A tryptophan, the only one in the target chain, sat on a loop of the binding site on 3-dehydroquinate dehydratase, a surface that mixed leucines and a phenylalanine with asparagines and charged side chains. A 91-residue minibinder was modelled against this site.

Target sequence: MSSTILVIHGPNLNLLGKREPEVYGHLTLDNINRQLIAQAEQASITLDTFQSNWEGAIVDRIHQAQTEGVKLIIINPAALTHTSVALRDALLGVAIPFIEVHLSNVHAREAFRHHSYLSDKAIGVICGLGAKGYSFALDYAIEKIQPSNPN

Starting binder: DFLKRLRSPEALKRLRNPEAAEEVAEEARENGLYSEFTEEVYRRYQEAVARAASGSGSGSSSEEEEEIERLLILFLSAILDEAEIFGYYYN

Modelled complex:
């Protein structure tokens, strides 16, 4: 019933693969989520995914993760990366370790994207590697939460 | 073009003018870059601007100015992400 790892997707990520898929490809957020769930299942880890455009809904989901006993969060905060004290406070409040992921290299984009309200408290940040960034974060997460991991 | 203007270092400063922000919102709608999220952010921006204009008379608080700035950053980020989510990650 409860998930060990939670993947959170922020605003507008539900639009991946929806516009002009013949030009931009067919990879949808649903495809990414299914791949991550399968990857976790191979390691006998239960993984849940959540996407919302709404800051308050994401905050509530983070609070619920504590009740569910989630051990690690992988989060792509999208636009909220650069503005959300509330998201930062929610993550710190539940004290669940988290990895920050971005599809694009935010450091190569507009100047306002160079600051993240999460990155100084994340256990790591992966950006610029597209959907593979999620898979890499999950590989690390699975290793980190395994009971037999000596480190 | 529209996206190039939004990426410029001056874009955020220009958007502090409410008329300029309205022009950007209209252009975003015309280009299909105006999701439910982007629309809600713009609505909150308009409300914050209206509160600053009517509620304090001569003195907007620094907290209201900071809120308006965060909403502008979020608005600009949302439009550019919509454009790049559809085009950038698959090219």
């Amino acid at each position: 019933m409860s998930s060990t790892i939670l993947v959170i997707h922020g605003p507008n990520l539900n639009l991946l693969g929806k516009r002009e898929p013949e030009v931009y490809g067919h990879l949808t957020l649903d495809n990414i989520n299914r791949q991550l769930i399968a990857q976790a299942e191979q390691a006998s880890i239960t993984l849940d995914t959540f996407q919302s455009n709404w800051e308050g809904a994401i905050v509530d989901r983070i609070h619920q993760a504590q009740t569910e006993g989630v051990k690690l969060i992988i989060i792509n905060p999208a636009a909220l990366t650069h503005t959300s004290v509330a998201l930062r406070d929610a993550l710190l409040g539940v004290a669940i370790p988290f990895i920050e992921v971005h599809l694009s290299n935010v450091h190569a984009r507009e100047a306002f994207r160079h600051h993240s309200y999460l990155s100084d408290k994340a256990i790591g940040v992966i950006c610029g590697l597209g959907a593979k960034g999620y898979s890499f974060a999950l590989d690390y997460a699975i290793e980190k939460i395994q009971p037999s991991n000596p480190n | 073009d529209f996206l190039k203007r939004l990426r410029s270092p001056e874009a955020l400063k220009r958007l502090r003018n409410p008329e300029a922000a309205e022009e950007v919102a209209e252009e975003a709608r015309e280009n299909g870059l105006y999701s439910e999220f982007t629309e809600e952010v713009y609505r909150r921006y308009q409300e914050a601007v209206a509160r600053a204009a009517s509620g304090s008379g001569s003195g907007s608080s620094s907290e209201e100015e900071e809120e308006i700035e965060r909403l502008l950053i979020l608005f600009l980020s949302a439009i550019l992400d919509e454009a790049e989510i559809f085009g950038y990650y698959y090219n």

At the start, the binder's fourth helix lay against target Trp54, with Phe37 also reaching target Pro11, Asn12 and Asn53. Its fifth helix supplied most of the remaining interface, including salt bridges from Asp81 to target Arg109 and Arg113. All structures and binding effects here, however plausible, were computed and not measured. Substitutions were always made in the binder, each candidate building on the current lead.

## Candidate 1: Asn31

Methionine in place of Asn31 ranked better than the starting design and became the current lead. The asparagine had only grazed target Arg19, and the methionine made no lasting contact. Elsewhere, binder Leu12 gained contact with target Phe112, while binder Ile85 left target Leu16. These changes offered no clear explanation.

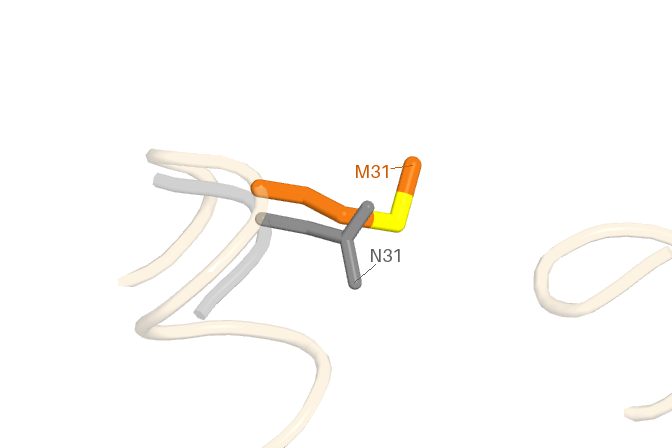
Methionine (orange) in place of Asn31 (gray), with no target residue near enough to appear in the blue used for the target in close-ups. In every panel, a dashed line is a polar contact in that particular model; some don't hold up in repeat predictions, and the text doesn't count them.

## Candidate 2: Arg7 and Leu80

Leucine in place of Arg7 and isoleucine in place of Leu80 brought a large predicted loss and were dropped. Binder Leu80 had rested against target Glu110, which Arg7 brushed. The variant could not be placed reliably on the target. Isoleucine branches close to the backbone and may have suited the helix poorly, but neither substitution was isolated.

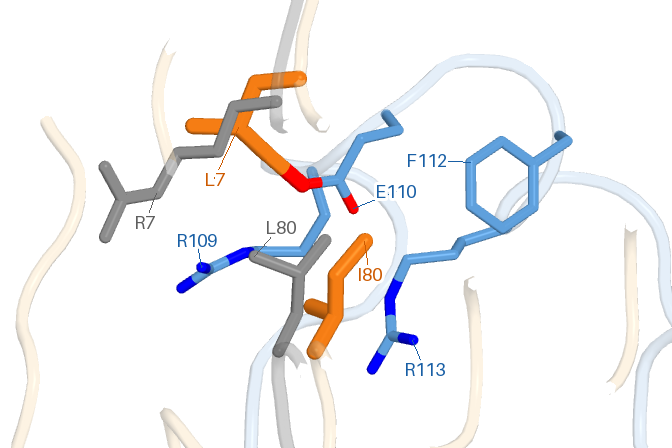
Leucine in place of Arg7 and isoleucine in place of Leu80, with target Arg109, Glu110, Phe112 and Arg113.

## Candidate 3: Glu82 and Ile85

Leucine in place of Glu82, together with methionine in place of Ile85, was predicted to boost binding, and both were kept. Where the glutamate had made only glancing contacts, leucine settled against target Asn12 and Leu15. Position 85 moved from target Leu103, Ser104 and Arg109 to target Asn12, Leu13 and Leu16.

Nonpolar side chains plausibly suited this leucine-rich patch, where a carboxylate would be costly to bury. The pose also shifted, however: binder Arg7 gained a salt bridge to target Glu110, and binder Glu84 lost its bridge to target Arg109. No single change could take the credit.

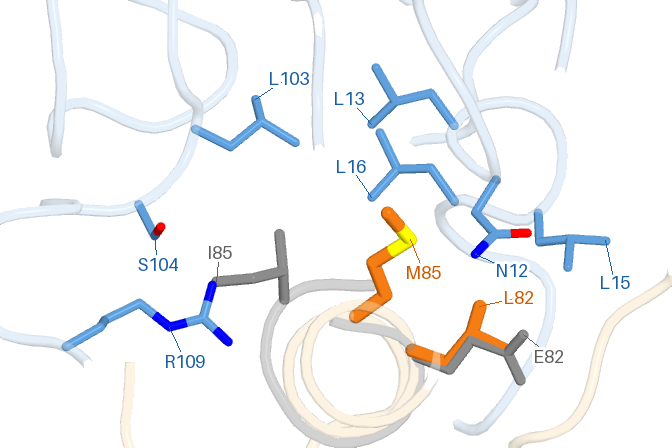
Leucine in place of Glu82 and methionine in place of Ile85, with target Asn12, Leu13, Leu15, Leu16, Leu103, Ser104 and Arg109.

## Candidate 4: Asp1 and Ala78

Asparagine in place of Asp1 and glycine in place of Ala78 gave a predicted gain and joined the current lead. Position 1 had no persistent target contact in either form, and position 78 skimmed target Asn12 in both. A hydrogen bond from binder Tyr89 to target Arg109 disappeared. Removing a methyl group may have eased the fit near Asn12, but the contacts did not account for the gain.

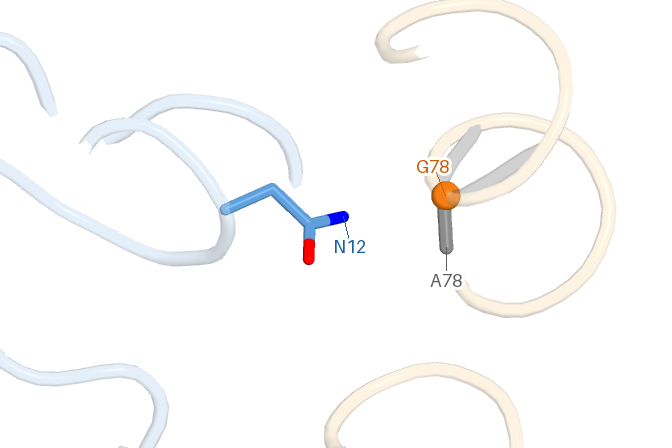
Glycine in place of Ala78, beside target Asn12.

## Candidate 5: Phe37

Tyrosine in place of Phe37 was predicted to diminish binding, so phenylalanine stayed. The ring still met target Pro11, Asn12 and Asn53 but traded target Ala79 for Trp54. Binder Ser77 also lost target Ala79, Leu82 lost target Leu15, and Met31 lost a backbone hydrogen bond that it had by then formed with target Arg19. The added hydroxyl may have been too bulky or polar here, disturbing the surrounding fit.

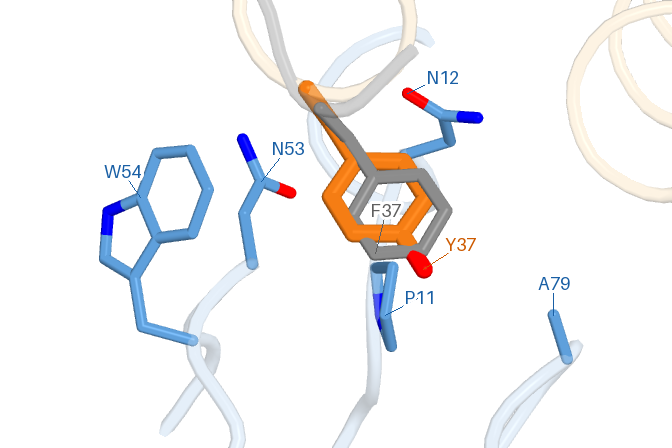
Tyrosine in place of Phe37, among target Pro11, Asn12, Asn53, Trp54 and Ala79.

## Candidate 6: Gly78 and Met85

With alanine in place of Gly78 and leucine in place of Met85, the design ranked worse and was set aside. Leucine retained target Asn12 and Leu16 but missed Leu13, and binder Leu82 came away from target Leu15. Methionine's longer, flexible chain may have reached further into the patch, although the restored methyl at position 78, still just brushing target Asn12, could also have contributed.

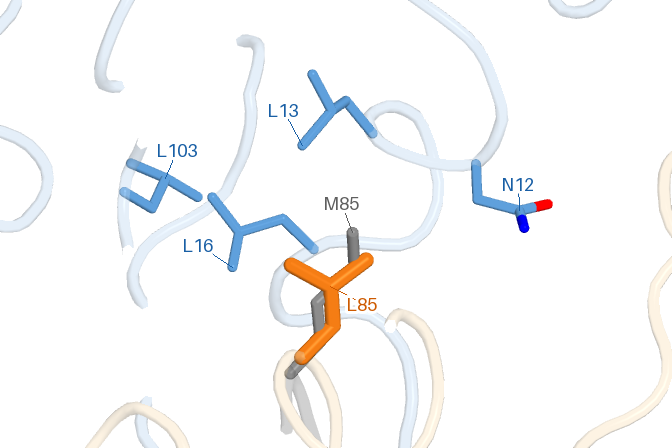
Leucine in place of Met85, with target Asn12, Leu13, Leu16 and Leu103.

## Candidate 7: Leu80 and Met85

Isoleucine in place of both Leu80 and Met85 was predicted to be strongly deleterious and was discarded. In the current lead, binder Leu80 lay against target Glu110 and made a backbone hydrogen bond to target Arg109, while Met85 covered the leucine patch. No dependable pose emerged for the variant. Both candidates with Ile80 had ended this way, whereas Ile85 had been accommodated earlier, which cast suspicion on position 80 without proving it responsible.

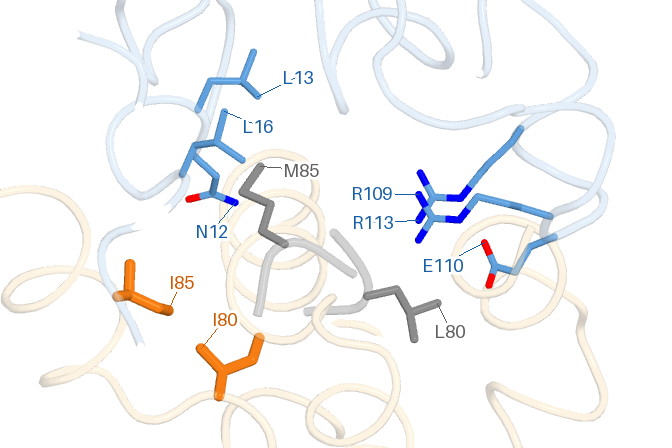
Isoleucine in place of Leu80 and Met85, overlaid on the current lead's pose with target Asn12, Leu13, Leu16, Arg109, Glu110 and Arg113.

## Candidate 8: Arg7 and Met31

Leucine in place of Arg7 and asparagine in place of Met31 produced a predicted loss, and neither was retained. Leucine still touched target Glu110 but could not complement its charge. Position 31 lost its backbone hydrogen bond to target Arg19, and binder Tyr88 also lost its bond to that arginine, though binder Tyr34 gained one. Either substitution could have been responsible.

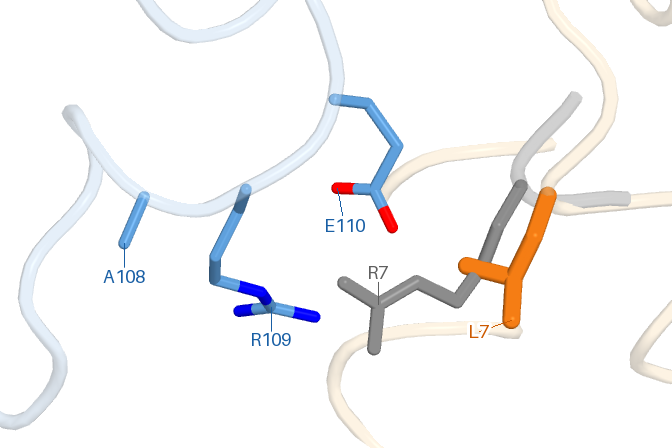
Leucine in place of Arg7, near target Ala108, Arg109 and Glu110.

## Candidate 9: Leu76 and Gly87

Serine in place of Leu76, paired with alanine in place of Gly87, ranked worse, leaving the current lead unchanged. Leucine had leaned on the ring of target Phe112, which the small, polar serine scarcely reached. Position 87 stayed at the fringe of target Tyr24, but neighboring binder Tyr88 lost its hydrogen bond to target Arg19. Reduced nonpolar burial and an altered loop were both plausible causes.

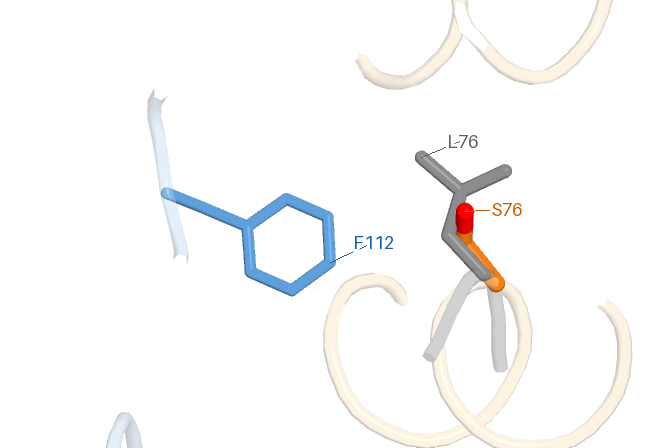
Serine in place of Leu76, beside target Phe112.

## Candidate 10: Ser77

Proline in place of Ser77 was predicted to diminish binding sharply and was rejected. The residue kept contact with target Phe112 but lost target Ala79. The pose moved, separating binder Ile73 from Phe112 and breaking the backbone hydrogen bond between binder Leu80 and target Arg109. Lacking an amide hydrogen, proline probably distorted the main interface helix.

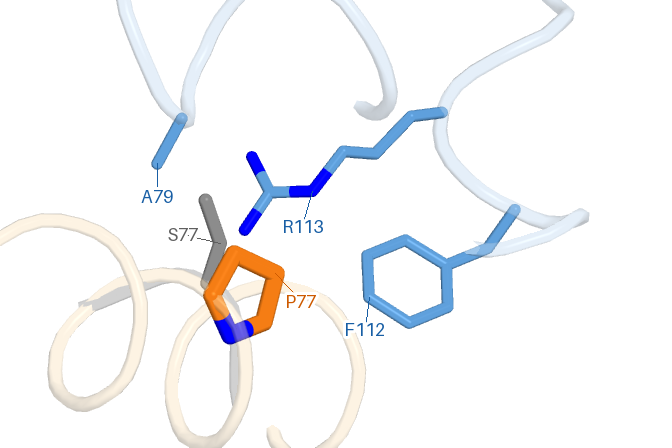
Proline in place of Ser77, with target Ala79, Phe112 and Arg113.

## Candidate 11: Arg70 and Gly87

Phenylalanine in place of Arg70 and serine in place of Gly87 were predicted to be deleterious together and went no further. Either side chain at position 70 met target Thr83. Position 87 lost its faint contact with target Tyr24, and binder Tyr88 again lost its bond to target Arg19. That recurrence hinted that the loop benefited from glycine's flexibility, though Gly87 was never changed alone.

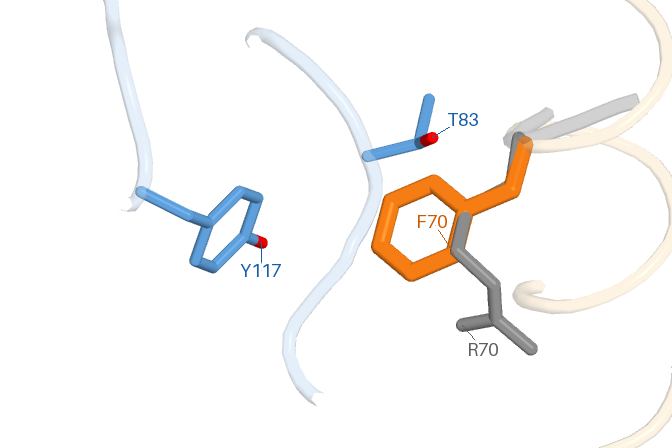
Phenylalanine in place of Arg70, with target Thr83 and Tyr117.

## Candidate 12: Leu12 and Met31

The candidate carrying lysine in place of Leu12 and glutamate in place of Met31 ranked far worse and was abandoned. Position 12 gave up a marginal contact with target Phe112. Glutamate formed no salt bridge with target Arg19, and the hydrogen bonds to that arginine from binder positions 31 and 88 vanished. The new charges may also have unsettled the binder's own fold.

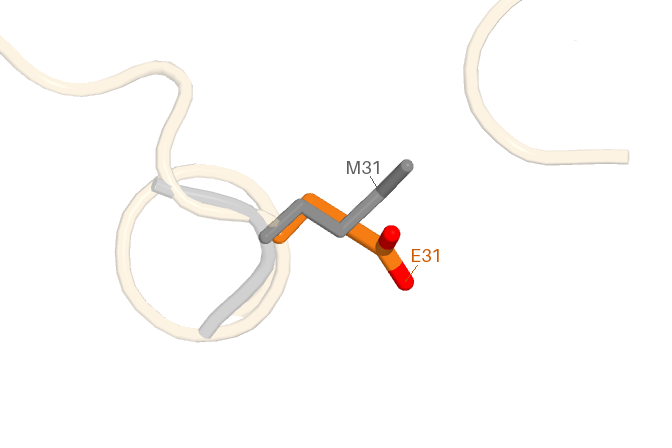
Glutamate in place of Met31, with no target residue close enough to show.

## Candidate 13: Ile73 and Leu76

Glutamate in place of Ile73 and methionine in place of Leu76 led to a predicted loss, so the current lead stood. Methionine preserved the contact with target Phe112. Isoleucine had spanned target Thr83 and Phe112, whereas glutamate merely skirted target His82 and Thr83, and binder Leu74 lost target Leu80. A charge on this largely nonpolar surface seemed the likelier cause.

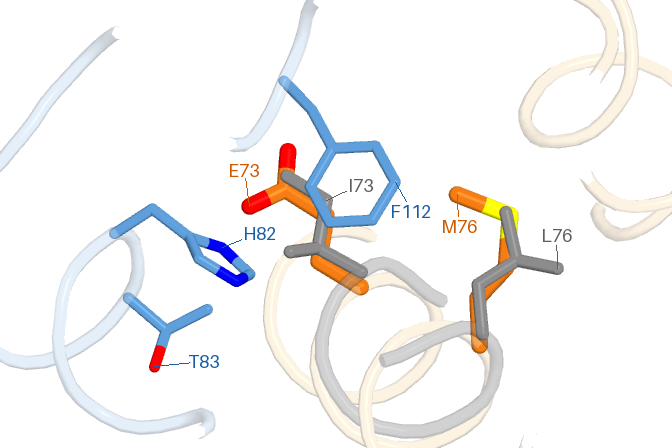
Glutamate in place of Ile73 and methionine in place of Leu76, with target His82, Thr83 and Phe112.

## Candidate 14: Phe37 and Leu74

Histidine in place of Phe37 with tyrosine in place of Leu74 ranked much worse and was not carried forward. Histidine hydrogen-bonded to target Asn12 but, like the earlier tyrosine at this position, exchanged target Ala79 for Trp54. Binder Tyr74 kept leucine's partners, target Ala79, Leu80 and Thr83. Despite some new contacts elsewhere, the backbone hydrogen bonds to target Arg19 and Arg109 were lost. Polarity at position 37, bulk at 74, or both may have spoiled the fit.

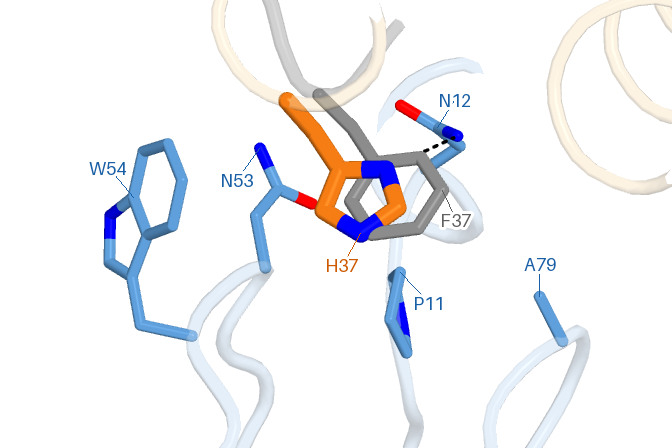
Histidine in place of Phe37, among target Pro11, Asn12, Asn53, Trp54 and Ala79.

## Candidate 15: Leu82

Lysine in place of Leu82 was predicted to be deleterious, and leucine remained. Lysine still lay along target Leu15 but lost target Asn12. At target Arg109, a salt bridge from binder Glu84 appeared while the backbone bond from binder Leu80 disappeared. This lone substitution supported the inference that position 82 favored an uncharged, nonpolar side chain.

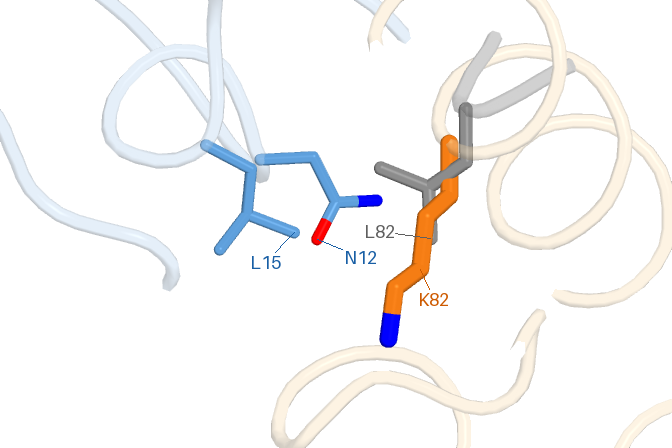
Lysine in place of Leu82, with target Asn12 and Leu15.

## Candidate 16: Glu36

Aspartate in place of Glu36 was predicted to be roughly neutral and was not adopted. The shorter side chain kept the charge but largely withdrew from target Trp54, suggesting that this particular contact contributed little.

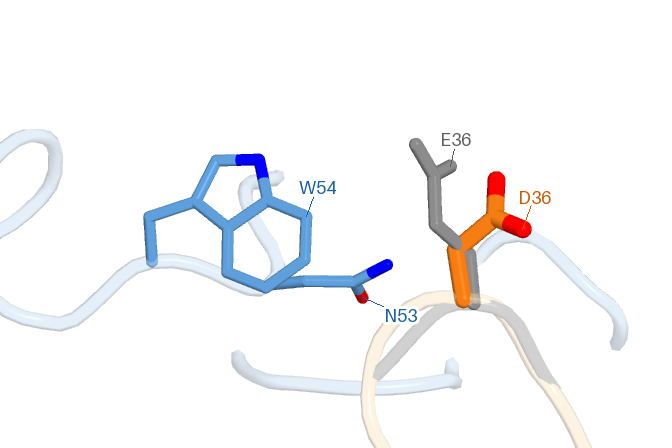
Aspartate in place of Glu36, near target Asn53 and Trp54.

## The resulting design

Candidate 4 was the best overall and ranked far better than the start. It carried asparagine in place of Asp1, methionine in place of Asn31 and Ile85, glycine in place of Ala78, and leucine in place of Glu82. Its interface was predicted with confidence.

Final binder: NFLKRLRSPEALKRLRNPEAAEEVAEEAREMGLYSEFTEEVYRRYQEAVARAASGSGSGSSSEEEEEIERLLILFLSGILDLAEMFGYYYN

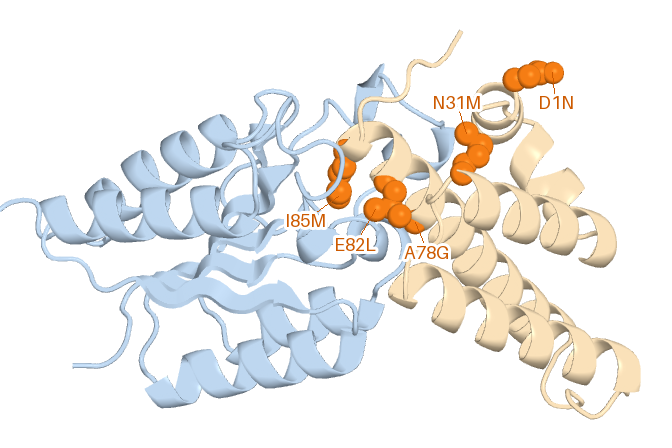
The final complex, with the target pale blue, the binder pale orange and side chains that differ from the start as orange spheres.

## What the predictions favored

The predictions favored an unbroken binder helix with a largely nonpolar face: Ile73, Leu74 and Leu76 against the target surface around Ala79, Thr83 and Phe112, and Leu82 and Met85 against the target's Asn12 and leucine patch. Phenylalanine was preferred at binder position 37, beside target Pro11 and Asn53. Paired substitutions gave less direct support to binder Leu80, Met31, Gly78 and Gly87.

Polar contacts completed the modelled interface. Binder Met31 and Tyr88 hydrogen-bonded to target Arg19, and binder Asp81, which was never varied, paired with target Arg109 and Arg113. The predictions argued against proline at binder position 77, a polar ring at 37 and lysine at 82 and, more tentatively, against isoleucine at 80, serine at 76 and charges at 12, 31 or 73.